Side-chain substitutions in a minibinder against a PqqD family chaperone

The target is a PqqD family peptide modification chaperone from Actinomycetota, or possibly one domain of it: MTISADTVVGRADVVWRRTFDRVLVRVPGEGVVVELAGTAVALWDRVEQPCRFDDLCAELAGRHGADLGTVTADVAAAVGELTAGGVLDGG

The starting design is an 86-residue minibinder: DKVFFKHLRVSVEELEEVIEEVIEEFGLEDKVEEALKKVKEAIEEAEKTEETVRVELRLENPDGGLLVIAIRIRDGVAEIDVIYFN

Co-folded model of the target and the binder:
């Protein structure tokens, strides 16, 4: 899945709860709870308000002092997986 | 709201009793034995280390509800998050 720079990423309308340093998300229809940890929690926190994909990547790269190209690839994979799972909305 | 949440802080000596009571409050008595086996293992691990020991119990209700009990043990104290997804 290719995610364009101007794709708006946000949270899907799901049931969730932060516990300790993690976020648990109830995925409708399967009884599955997805666990978000580490950088995925930072991603989840940032998209509390909808956020352009390029802004999301730049902010996360800057926050972690990491290479933008590497962060962009990682964020794209995470957004793709979480969107496919019903946790995020991608566009 | 479809999520129940409660945070508890107990001594490690009380932990097994508290976990059993929580599980029973959600009607999941038949899962207590397996859950306590995991808790006992975590308590034993906590005796061997100064690092926080983490254990999570996920107990499914046949009606689709899910009880999650997240436990952190350190220095003889257990912090517990009880979460129920309806």
């Amino acid at each position: 899945m290719t995610i364009s720079a101007d794709t708006v990423v946000g949270r899907a309308d799901v049931v969730w709860r932060r516990t300790f340093d993690r976020v648990l998300v109830r995925v409708p229809g399967e009884g599955v709870v997805v666990e978000l940890a580490g950088t995925a929690v930072a991603l989840w926190d940032r998209v509390e308000q909808p956020c352009r994909f390029d802004d999301l990547c730049a902010e996360l790269a800057g926050r972690h002092g990491a290479d933008l190209g590497t962060v962009t690839a990682d964020v794209a994979a995470a957004v793709g997986e979480l969107t496919a799972g019903g946790v995020l909305d991608g566009g | 709201d479809k999520v129940f949440f409660k945070h508890l802080r107990v001594s490690v000596e009380e932990l097994e009793e508290v976990i059993e009571e929580v599980i029973e409050e959600f009607g999941l008595e038949d899962k207590v034995e397996e859950a306590l086996k995991k808790v006992k293992e975590a308590i034993e691990e906590a005796e061997k280390t100064e690092e926080t020991v983490r254990v999570e119990l996920r107990l499914e209700n046949p009606d689709g509800g899910l009880l999650v009990i997240a436990i952190r043990i350190r220095d003889g104290v257990a912090e517990i998050d009880v979460i129920y997804f309806n």

The site consists of target strands and adjoining loops. It offers nonpolar side chains (Val15, Phe20, Leu24, Val32, Val33) among polar and charged ones (Arg17, Thr19, Asp21, Arg22, Arg26, Glu35), and the binder meets it with four strands. Every structure and binding outcome here is computed, with nothing measured experimentally. Each round makes substitutions in the best binder so far, called the reference.

Round 1 tries F5Y/R72F/D81Y/I83Q. Binder Phe5 touches target Arg17, Arg72 contacts target Phe20 and Asp21, and Asp81 and Ile83 meet target Thr19, the aspartate through a hydrogen bond. The predicted effect is strongly negative. No reliable pose emerges, so the four substitutions cannot be judged separately.

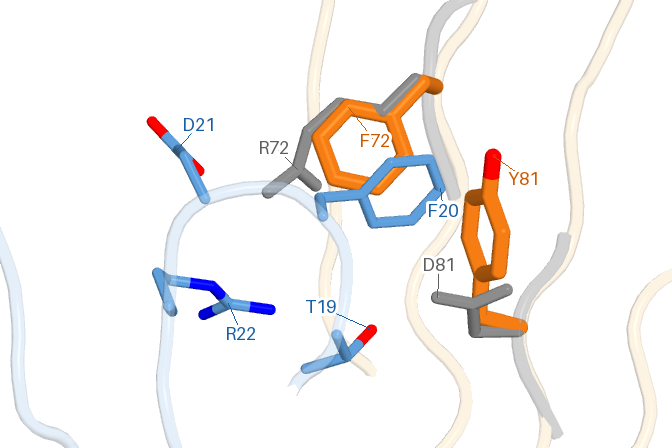
R72F/D81Y on the reference pose near target Thr19, Phe20, Asp21 and Arg22, with old side chains gray, new ones orange and target residues blue. Each close-up shows one of several predicted models, with close polar atoms joined by dashes; only those that persist from model to model count as bonds in the text.

Round 2 tests V3L/F5Y/V68E/D81W, where the old residues touch target Val15, Arg17, Leu24 and the Thr19–Phe20 pair, respectively. The variant comes out far behind in the prediction, and its placement is uncertain. A charge against target Leu24 or excess bulk at binder position 81 could be responsible.

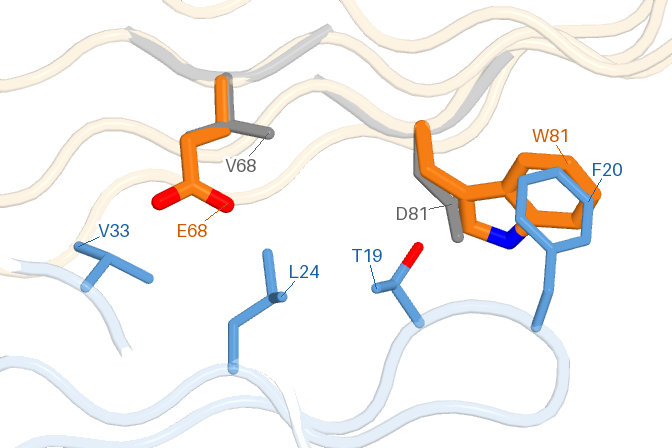
D81W/V68E on the reference pose, with target Thr19, Phe20, Leu24 and Val33.

Round 3 makes L66I/A70V. Binder Leu66 rests on target Val33, and Ala70 on target Phe20. The modelled interface improves, and this becomes the reference. Ile66 reaches target Arg26 and Val32 as well as Val33, Val70 stays on Phe20, and binder Arg54 trades target Asp21 for Glu35. Both new residues are beta-branched, which suits strands and may tighten packing.

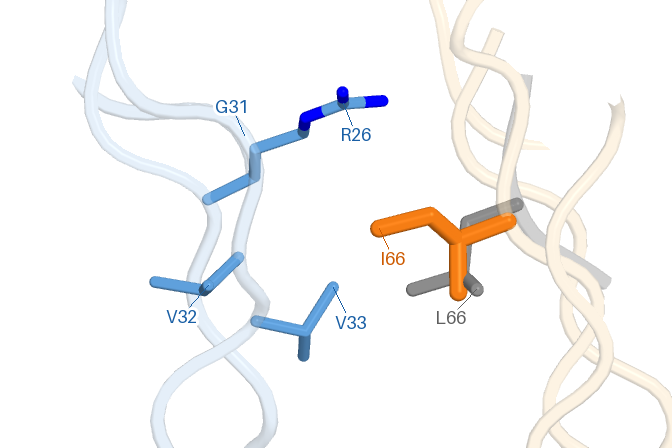
L66I beside target Arg26, Gly31, Val32 and Val33.

Round 4 introduces E79K/D81V. Both binder acids lie against target Phe20, and Asp81 also hydrogen-bonds to target Thr19. The pair is predicted to impair binding severely. Altered charge or the missing hydrogen bond might matter, but there is no dependable pose to inspect.

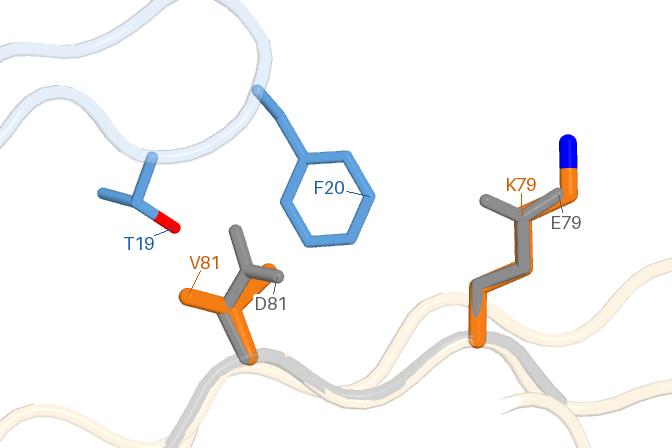
D81V/E79K on the reference pose, with target Thr19 and Phe20.

Round 5 applies F5Q to the binder ring lying on target Arg17. The substitution is predicted to be helpful and is kept. Gln5 retains that contact and adds a hydrogen bond to the backbone of target Arg18, although binder His7 leaves target Phe20. The new bond, which a phenyl ring cannot make, plausibly explains the gain.

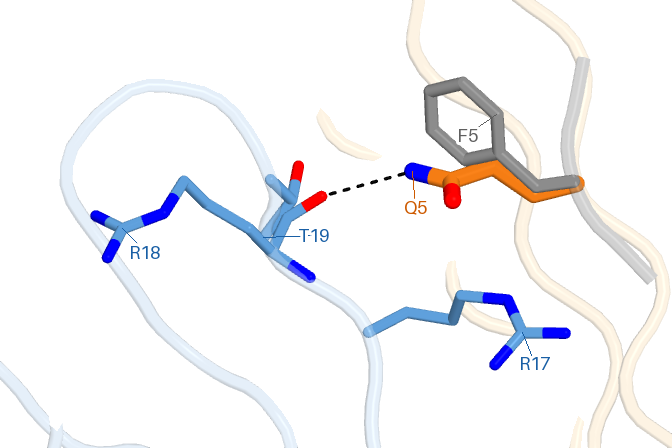
F5Q beside target Arg17, Arg18 and Thr19.

Round 6 tries E79N, changing a binder contact with target Phe20. The modelled interface deteriorates sharply. The binder can no longer be placed reliably, and the one known contact does not explain so large an effect.

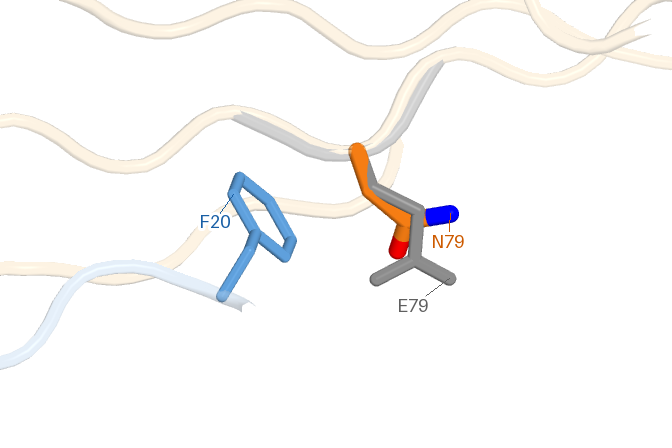
E79N on the reference pose, with target Phe20.

Round 7 combines F26Y/R58Y/R72L/I83V. Binder Phe26, in a helix, has no steady target contact. Arg58 bonds to target Glu35 and the Val33 backbone, Arg72 touches target Phe20, and Ile83 touches target Arg17 and Thr19. The set is predicted to improve binding and joins the reference. Tyr58 lies on target Val33, Leu72 on Phe20, and Val83 on Arg17 and Leu24, while Tyr26 still has no steady partner. Binder Val3 gains a backbone hydrogen bond to target Arg17, and binder His7 and Arg54 regain target Phe20 and Asp21. Less charge against nonpolar surface may help, though no substitution is isolated.

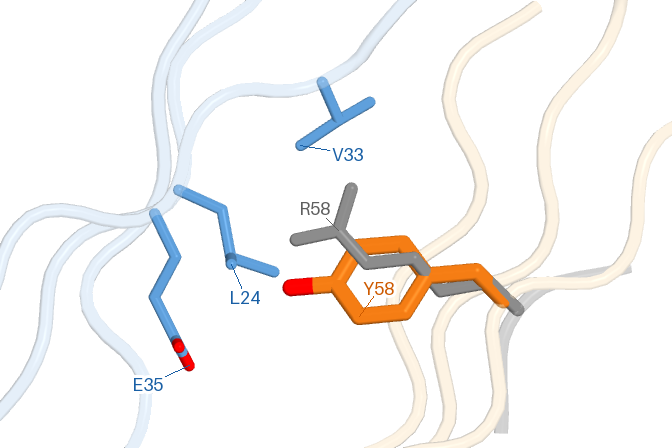
R58Y beside target Leu24, Val33 and Glu35.

Round 8 tests R54P/L72H/E79I/D81I. Binder Arg54 forms salt bridges with target Asp21 and Glu35, and the other three touch target Phe20. The predicted effect is negative. Those three positions still reach Phe20, but Pro54 makes no steady contact, and the binder's Val3 hydrogen bond and His7 contact disappear. Proline removes the charge and may also distort its strand.

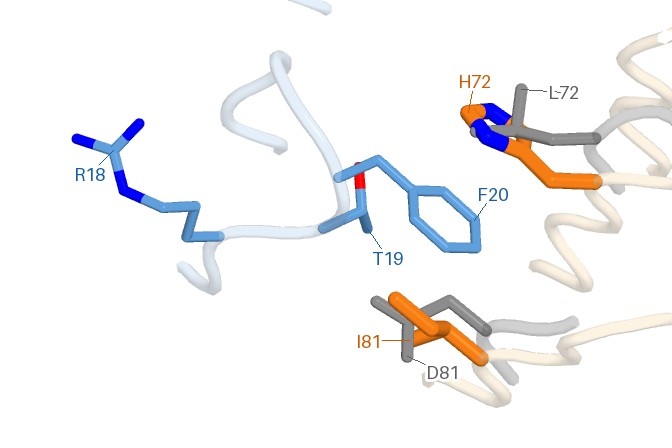
D81I/L72H near target Arg18, Thr19 and Phe20.

Round 9 makes E56A/I66M/E79F/V83I. Binder Glu56 pairs with target Arg22, Ile66 spans target Arg26, Val32 and Val33, Glu79 touches target Phe20, and Val83 meets target Arg17 and Leu24. The variant comes out about level in the prediction, so the reference stays. Ala56 loses the salt bridge and Met66 keeps only Val33, while Phe79 stays on Phe20 and Ile83 exchanges Leu24 for Thr19. A new hydrogen bond from binder Tyr58 to target Glu35 may help offset the losses.

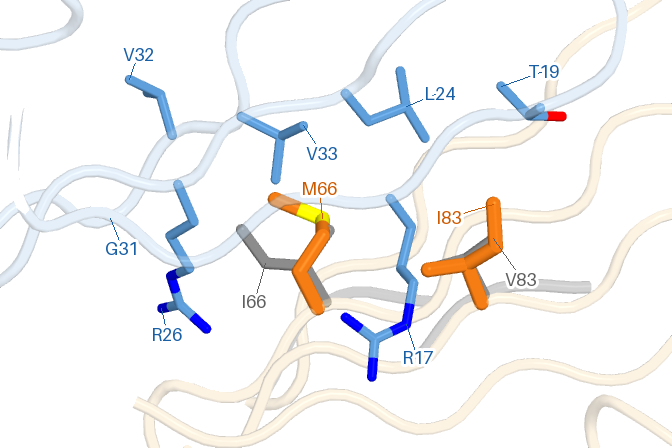
I66M/V83I among target Arg17, Thr19, Leu24, Arg26, Val32 and Val33.

Round 10 introduces R54L/F85W. Binder Arg54 bridges the two target acids, and Phe85 nestles among target Val15, Leu24, Arg26 and Val33. The pair is predicted to be very harmful, leaving no trustworthy pose. Leucine cannot form salt bridges and tryptophan may crowd its neighbours, so either could contribute.

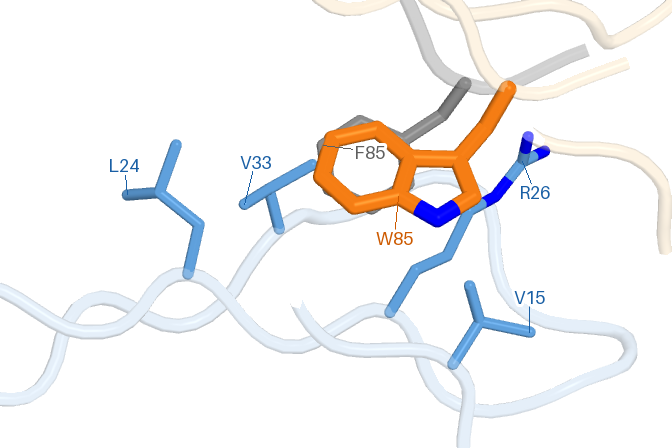
F85W with target Val15, Leu24, Arg26 and Val33.

Round 11 tries E79N/I80V. Binder Glu79 rests against target Phe20, which Ile80 only grazes. The pair is predicted to be harmless, with no clear gain, and is not kept. Both contacts persist, and binder Lys2 now touches target Val15. The contrast with round 6 suggests that the effect of E79N depends on the surrounding sequence.

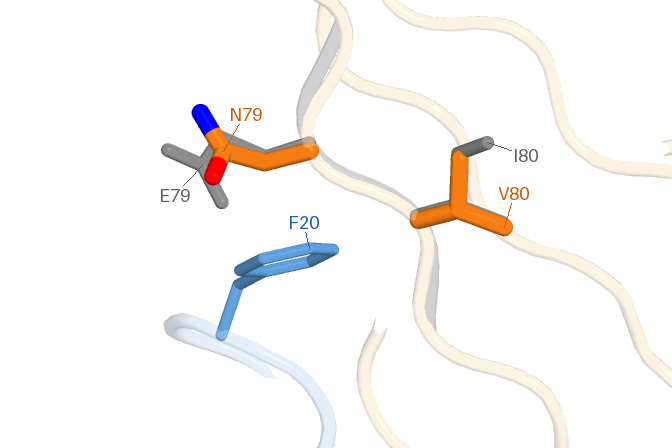
E79N/I80V beside target Phe20.

Round 12 combines K2W/Q5T/H7M/R54E. Binder Lys2 has no steady partner, Gln5 bonds to the target Arg18 backbone, His7 touches target Phe20, and Arg54 pairs with target Asp21 and Glu35. The modelled interface deteriorates greatly. Trp2 brushes target Val15 and Met7 keeps Phe20, but the hydrogen bonds from binder positions 3 and 5 vanish. Glu54 pairs with target Arg22 while sitting near Asp21, so repulsion may add to the cost.

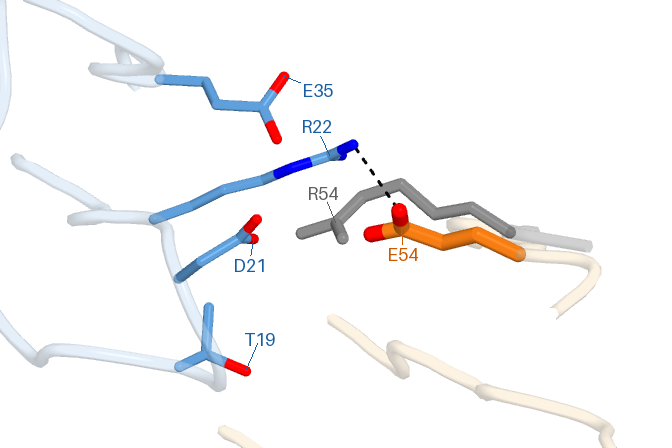
R54E among target Thr19, Asp21, Arg22 and Glu35.

Round 13 tests H7V/R54M/V70E/I80L. Binder His7, Val70 and, marginally, Ile80 touch target Phe20, while Arg54 holds its two salt bridges. The set is predicted to impair binding. Val7 loses contact, Met54 loses the bridges, and Leu80 remains peripheral. Glu70 bonds to target Thr19 and Arg22 but lies near Asp21 and Glu35, whose repulsion may outweigh those gains.

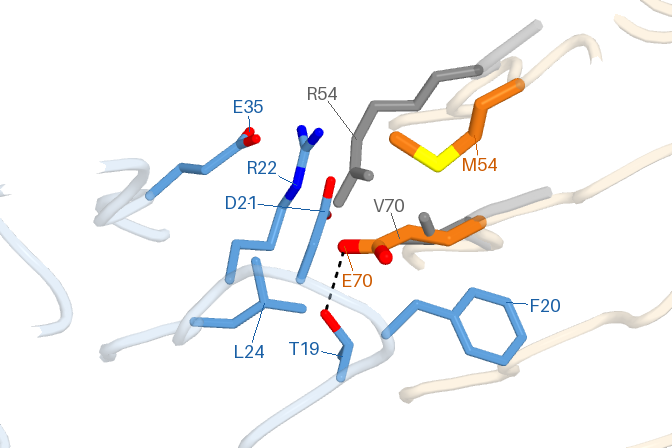
V70E/R54M with target Thr19, Phe20, Asp21, Arg22 and Glu35.

Round 14 makes I80V alone, where the binder only skims target Phe20. The predicted effect is neutral, and the reference is unchanged. Val80 is equally marginal. This suggests that the round 7 substitutions made E79N tolerable, although compensation by Val80 is not excluded.

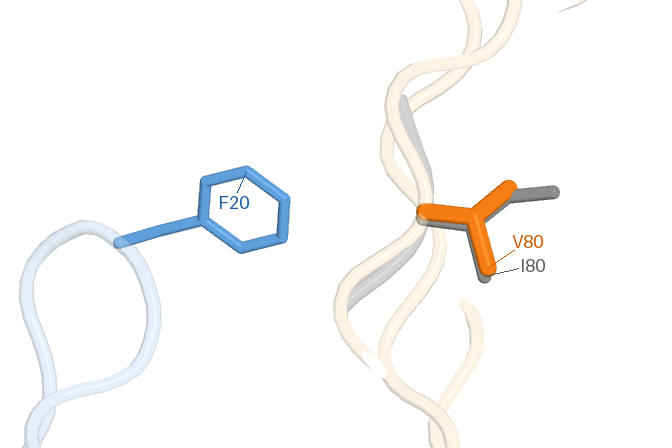
I80V beside target Phe20.

Round 15 introduces R54Q/E56V/D81N/F85Y. Binder Arg54 and Glu56 engage target Asp21, Glu35 and Arg22, Asp81 touches target Thr19 and Phe20, and Phe85 covers the patch around target Leu24. The variant falls far behind in the prediction, with no credible pose. Lost salt bridges or a hydroxyl in that largely nonpolar patch are possible causes.

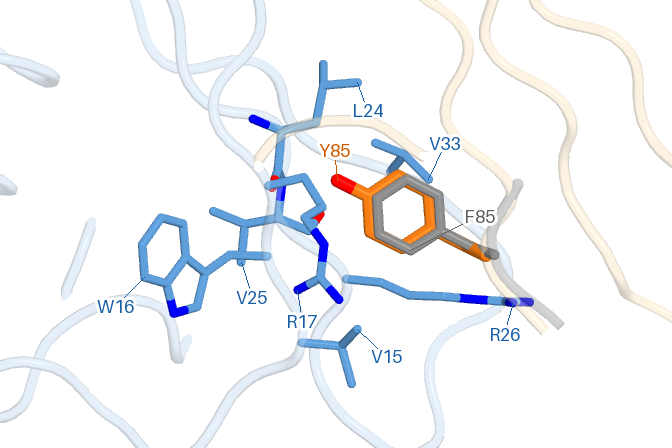
F85Y on the reference pose, with target Val15, Leu24, Arg26 and Val33.

Round 16 tries E56S/L72Q. Binder Glu56 pairs with target Arg22, and Leu72 lies on target Phe20. The pair is predicted to be harmful. Ser56 merely grazes target Glu35, while Gln72 stays on Phe20. Because round 9 tolerates losing the same salt bridge, the polar glutamine is a reasonable suspect, though it is not tested alone.

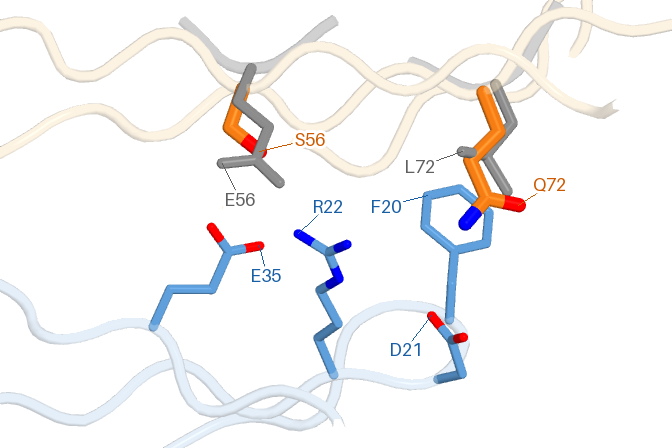
E56S/L72Q near target Phe20, Asp21, Arg22 and Glu35.

The best design is the round 7 reference, carrying F5Q/F26Y/R58Y/L66I/A70V/R72L/I83V. It comes out far ahead of the start in the prediction, with a confidently modelled interface.

Its sequence is: DKVFQKHLRVSVEELEEVIEEVIEEYGLEDKVEEALKKVKEAIEEAEKTEETVRVELYLENPDGGILVIVILIRDGVAEIDVVYFN

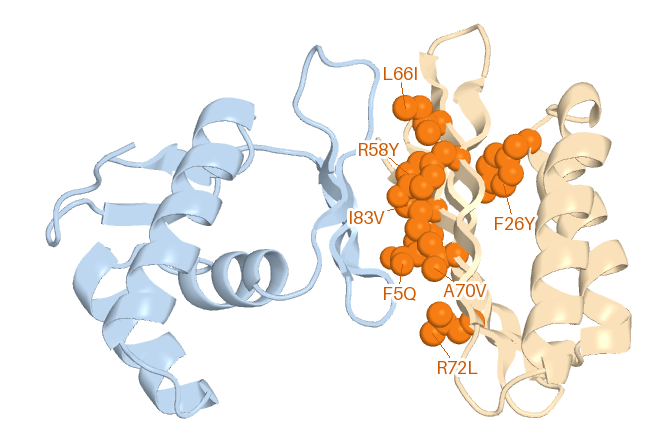
The final complex, with the target pale blue, the binder pale orange and side chains that differ from the start as orange spheres.

Against this target, the predictions favor nonpolar packing framed by a few polar contacts. Binder Val70 and Leu72 cover target Phe20, while binder Tyr58, Ile66, Val68, Val83 and Phe85 cover the surface around target Leu24 and Val33. Glutamine at binder position 5, which reaches the target backbone, is the only gain traced to a single substitution. Arginine at binder position 54 appears to suit target Asp21 and Glu35.

The predictions disfavor every variant that replaces binder Arg54, Asp81 or Phe85, or puts glutamate at position 68 or 70, although those substitutions always come with others. Binder position 80 accepts valine, and tolerance at position 79 seems to depend on the rest of the sequence.